User: How can a small helical protein hold on to a surface that mixes greasy strands with charged side chains and polar loops? The target is an outer membrane protein beta-barrel domain-containing protein from Candidatus Kryptonia.

Target sequence: MKKIFIIIALTLISLDYSHAQLTVAGEGIYIIPVGGFSGWFDKHYSGTIYLGQVRGRSSFLFGGIEFYKFYKENKDKLYYKDLNLELKIYGVGAEYRHSLIDFYFVNLYGVLGTGLYRWFGLRGEYSIKDSVGNVIDYVAERRYQDWGAGFWGGGGVEFKIIKNLSLNLNARYKIIVGEMWQTLILRLEQTSGFQWLGIQTGLQVKF

Starting binder sequence: GPPPGTPGARAEQQQDEQRPQRRERLKAMFRKAMPVVRAMIADIRRRAAAGEGPEDQAVLAAFLLIVEARLQFMVDQ

Model: The binder meets that mixed surface with two helices, the first offering mainly charged residues and the second mainly nonpolar ones. Every structure and effect on binding here is computed by prediction, not measured. Each step makes a mutation in the binder and compares it with the parent, the best design up to that point.

User: What does Phe63→Met do?

Model: It is strongly disfavored by the calculation. In the parent, this ring on the second helix lies against the target's Phe60, Tyr96, Leu112, Gly113 and Thr114, whereas the methionine variant has no reliable pose. Glycine leaves room on a strand's surface, and a broad, rigid ring probably fills that room better than a thin, flexible chain.

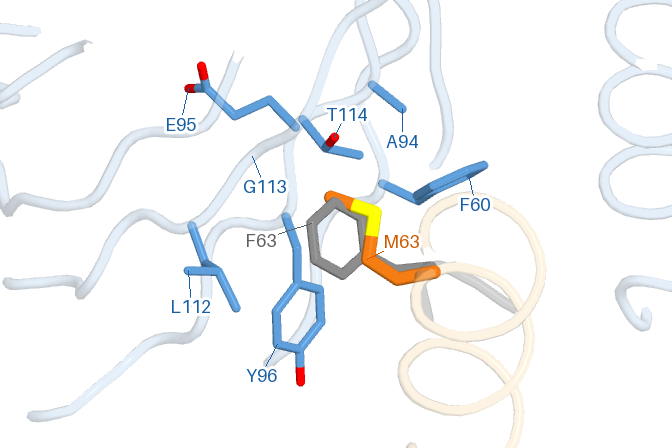
Phe63→Met near the target's Phe60, Tyr96, Leu112, Gly113 and Thr114, with the old side chain gray, the new one orange and target residues blue. In every panel, a dashed line is a polar contact in that particular model; only those that persist from model to model count as bonds in the text.

User: And Phe63→Asp?

Model: The calculation strongly disfavors this too, and cannot place the binder with confidence. Aspartate removes the ring and brings a charge to a largely nonpolar patch. Since uncharged methionine also fares badly, losing the ring's size and shape may be explanation enough.

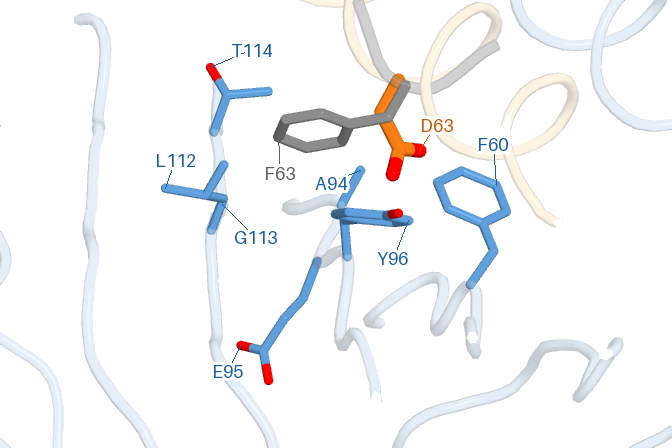
Phe63→Asp laid onto the parent's pose, near the target's Phe60, Tyr96, Leu112, Gly113 and Thr114.

User: How does Ala58→Ser fare?

Model: The calculation is indifferent, so the parent stays. Alanine, on the second helix, only grazes the target's Leu15. Serine gains a hydrogen bond to the target's Arg55, and binder Arg22 picks up contact with the target's Gln182. An exposed hydrogen bond may do little more than replace one with water.

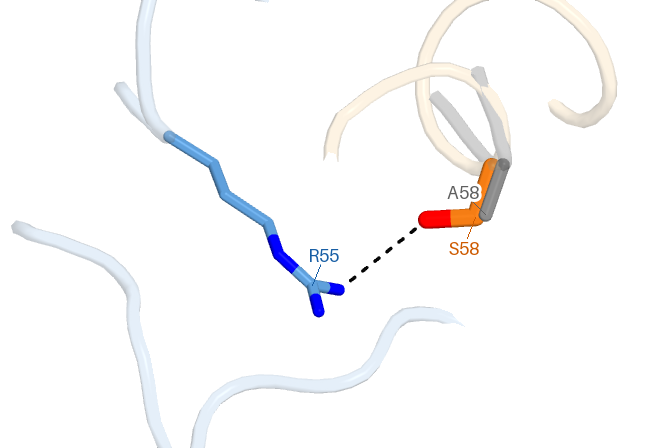
Ala58→Ser beside the target's Arg55.

User: What about Glu12→Gln?

Model: That mutation is disfavored. Glu12, on the first helix, forms a salt bridge with the target's Arg123, and with glutamine the binder's placement becomes uncertain. The two side chains are nearly the same shape, which suggests that the negative charge is what counts.

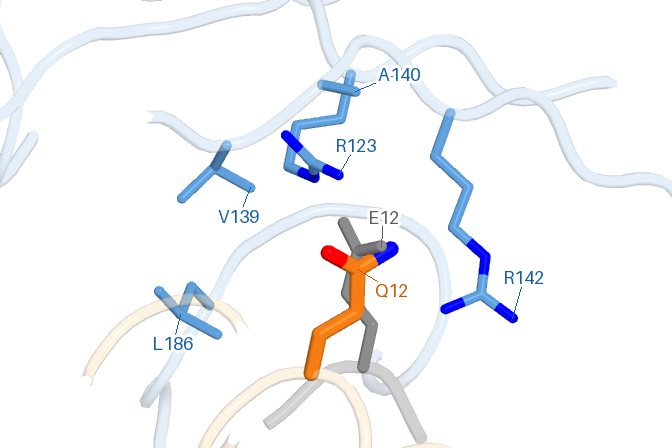
Glu12→Gln near the target's Arg123 and Arg142.

User: What happens with Val67→Pro?

Model: The calculation comes down heavily against it. Valine rests on the target's Thr114, and the proline variant yields no trustworthy arrangement. Proline lacks the backbone NH that a helix needs, so it probably distorts the second helix in the middle of its contact face.

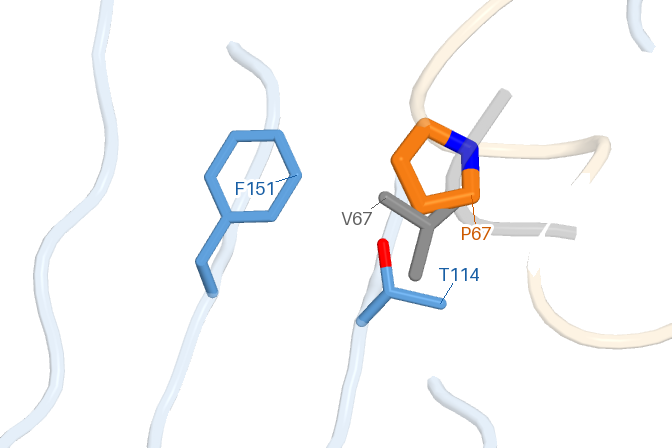
Val67→Pro near the target's Thr114 and Phe151.

User: How is Leu60→Glu judged?

Model: It is strongly disfavored. Leucine, on the second helix, leans against the target's Tyr96, while glutamate leaves the pose unresolved. The likely cost is trading a nonpolar contact with the ring for a charge that prefers water.

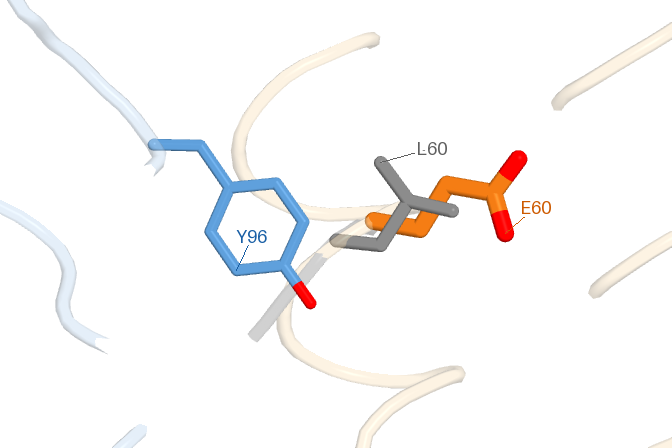
Leu60→Glu beside the target's Tyr96.

User: And Arg23→His?

Model: The calculation disfavors it. From the first helix, arginine makes salt bridges to the target's Asp146 and Glu179, and no dependable pose emerges with histidine. Being shorter and mostly neutral, histidine is presumably a poor partner for these acids.

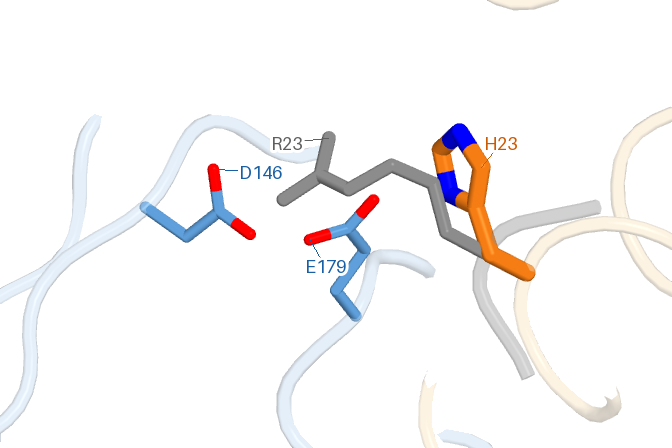
Arg23→His near the target's Asp146 and Glu179.

User: What does Asp56→Ser do?

Model: This step is disfavored by the calculation. Asp56, near the start of the second helix, hydrogen-bonds to the target's Ser58 and the backbone of its Arg57, and touches its His98. The serine variant cannot be positioned reliably. A small hydroxyl may lack the reach and charge to hold that loop as a carboxylate does.

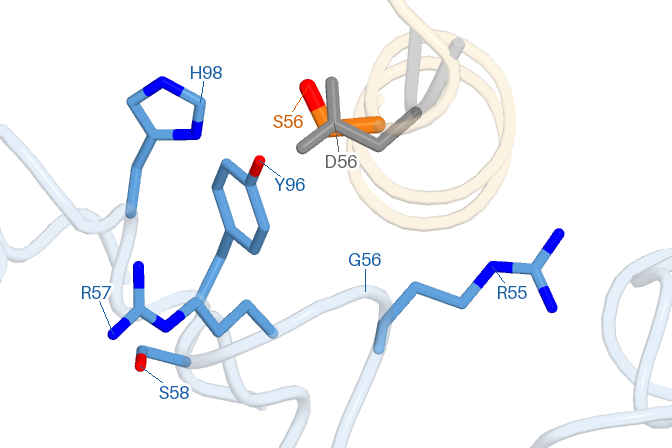
Asp56→Ser near the target's Arg57, Ser58 and His98.

User: What about Leu65→Glu?

Model: It is favored by the calculation, and this variant becomes the parent. Both leucine and glutamate, on the second helix, merely brush the target's Thr11, so the contacts do not explain the gain. Glutamate may simply suit a largely exposed position.

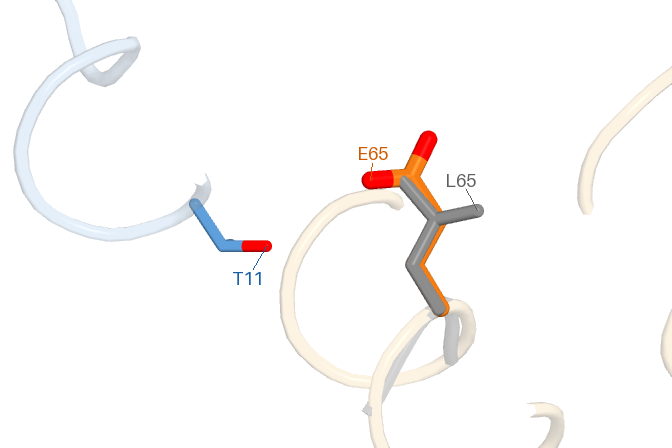
Leu65→Glu near the target's Thr11.

User: How does Gln15→Leu fare?

Model: The calculation favors it, so Leu15 joins Glu65 in the parent. Glutamine, on the first helix, lies against the target's Gln182, whereas leucine makes only glancing contact with the target's Ile185. Elsewhere, binder Thr6 gains a hydrogen bond to the backbone of the target's Tyr138. The benefit could be indirect, with helix-friendly leucine helping this end of the binder settle.

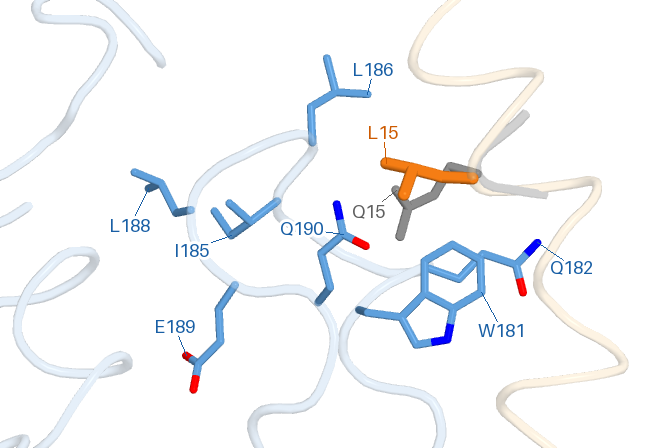
Gln15→Leu near the target's Gln182 and Ile185.

User: What happens with Asp56→Ile?

Model: That is strongly disfavored. In the current parent, aspartate hydrogen-bonds to the target's Ser58 and Ser59, and isoleucine leaves the prediction without a credible pose. Its side chain cannot hydrogen-bond at all, which may be why it costs more than serine did in the earlier parent. Both results point to a need for the carboxylate.

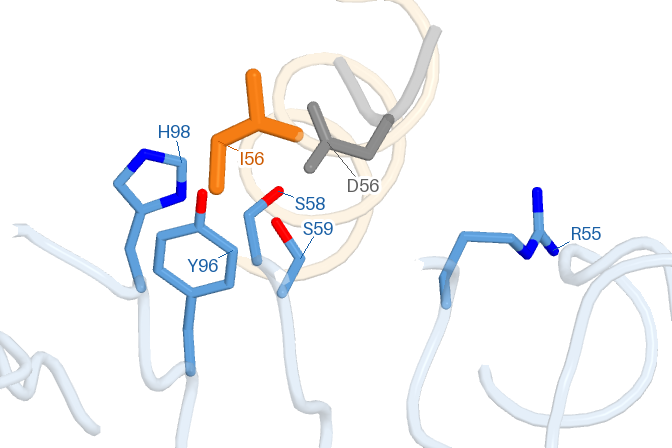
Asp56→Ile laid onto the parent's pose, near the target's Ser58 and Ser59.

User: And Ala69→Val?

Model: It is disfavored by the calculation. Alanine, on the second helix, has no consistent partner, and valine reaches the target's Ile7. However, binder Arg19 and Arg23 both lose their salt bridges to the target's Glu179, although binder Arg22 now touches it. The added bulk may shift the binder, buying a small nonpolar contact at the expense of charge pairing.

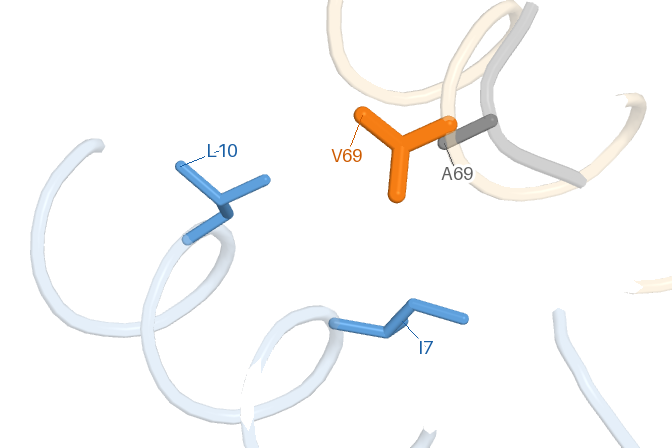
Ala69→Val near the target's Ile7 and Leu10.

User: How is Arg22→Trp judged?

Model: The calculation disfavors the mutation. This first-helix arginine has no lasting target contact in the parent, and tryptophan only skims the target's Met180 and Ser192. Binder Asp56 and Phe63 gain contacts with the target's Arg55 and Ala94, respectively. But binder Phe30 loses the target's Val177, and binder Arg19 comes close to the like-charged Arg142 of the target. The large ring seems to disturb the fit while finding little to hold.

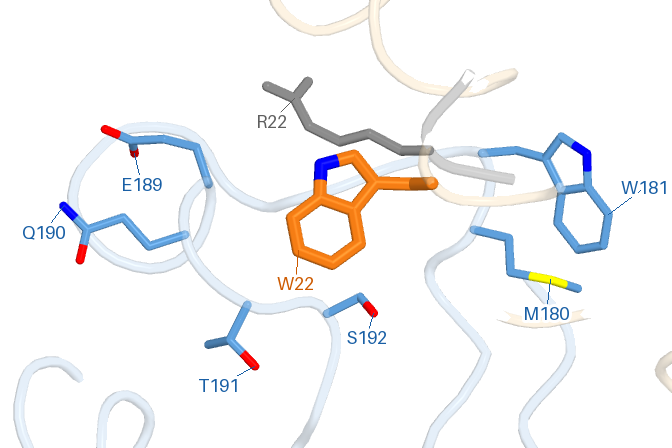
Arg22→Trp near the target's Met180 and Ser192.

User: What does Arg70→Thr do?

Model: This one is favored by the calculation and is carried into the parent. Arginine, on the second helix, lies across the target's Gly115 and Leu116 with no salt bridge. Threonine instead sits against the target's Ala149, and binder Ile66 gains contact with the target's Thr114. A compact, neutral side chain plausibly lets the helix nestle against these uncharged strands.

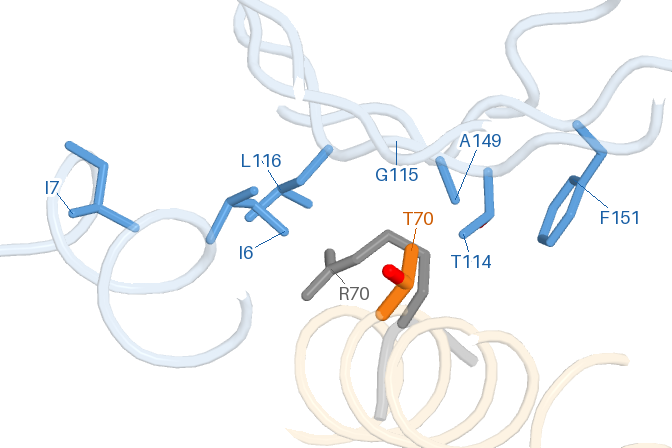
Arg70→Thr near the target's Gly115, Leu116 and Ala149.

User: What about Ala11→Arg?

Model: It is neither favored nor disfavored, and the parent keeps alanine. Neither side chain at this first-helix position engages the target consistently. Binder Thr6 adds a contact with the target's Tyr138, to no evident benefit.

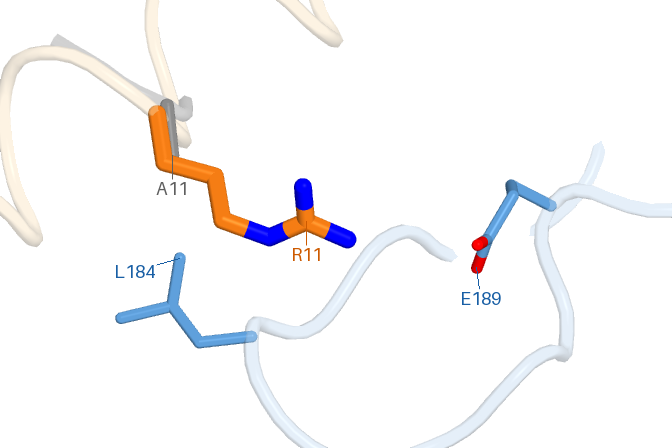
Ala11→Arg near the target's Leu184 and Glu189.

User: And Asp43→Glu?

Model: The calculation sees essentially no difference, so the parent stands. Both acids, late in the first helix, stay clear of the target, and lengthening the side chain preserves its charge.

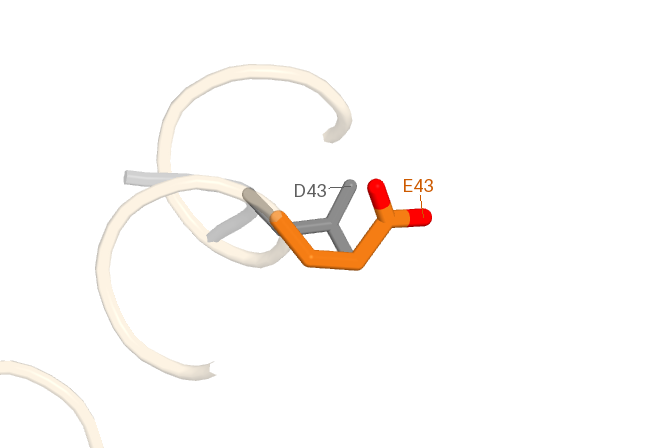
Asp43→Glu, with no target residue close enough to be drawn.

User: Which design comes out best overall?

Model: The one carrying Gln15→Leu/Leu65→Glu/Arg70→Thr. The calculation favors it strongly over the start and predicts its interface with confidence. In that model, binder Leu15 rests against the target's Gln182.

Final binder sequence: GPPPGTPGARAEQQLDEQRPQRRERLKAMFRKAMPVVRAMIADIRRRAAAGEGPEDQAVLAAFLEIVEATLQFMVDQ

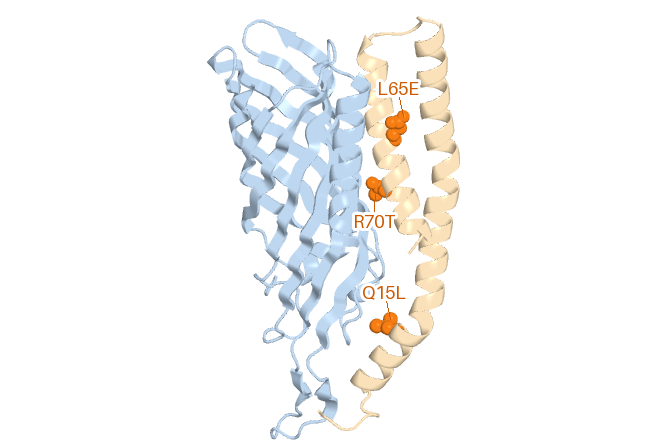
The final complex, with the target pale blue, the binder pale orange and side chains that differ from the start as orange spheres.

User: So what does this target want from a binder?

Model: The predictions favor a nonpolar helix face along the strands, with polar anchors around it. On the binder's second helix, that means an aromatic ring at 63 over the target's Tyr96, Leu112, Gly113 and Thr114. Beside it belong a nonpolar residue at 60, a helix-compatible one at 67 and a compact, neutral one at 70. Binder Phe30, Ile66, Leu71, Phe73 and Met74 extend this face in the model, though no step tests them.

For anchors, the predictions favor aspartate at binder position 56 for the target's Arg57 to Ser59 stretch, an acid at 12 for the target's Arg123 and Arg142, and arginine at 23 for the target's Asp146. Binder Asp16 and Arg19, also untested, add salt bridges to the target's Arg142 and Glu179, respectively. At the margins, leucine is favored at binder position 15 and glutamate at 65, for less certain reasons.

The predictions argue against charges on the nonpolar face, proline within the second helix, neutralizing the anchors, and extra bulk at binder positions 22 or 69. A new contact alone is no sign of stronger predicted binding, especially when it displaces existing ones.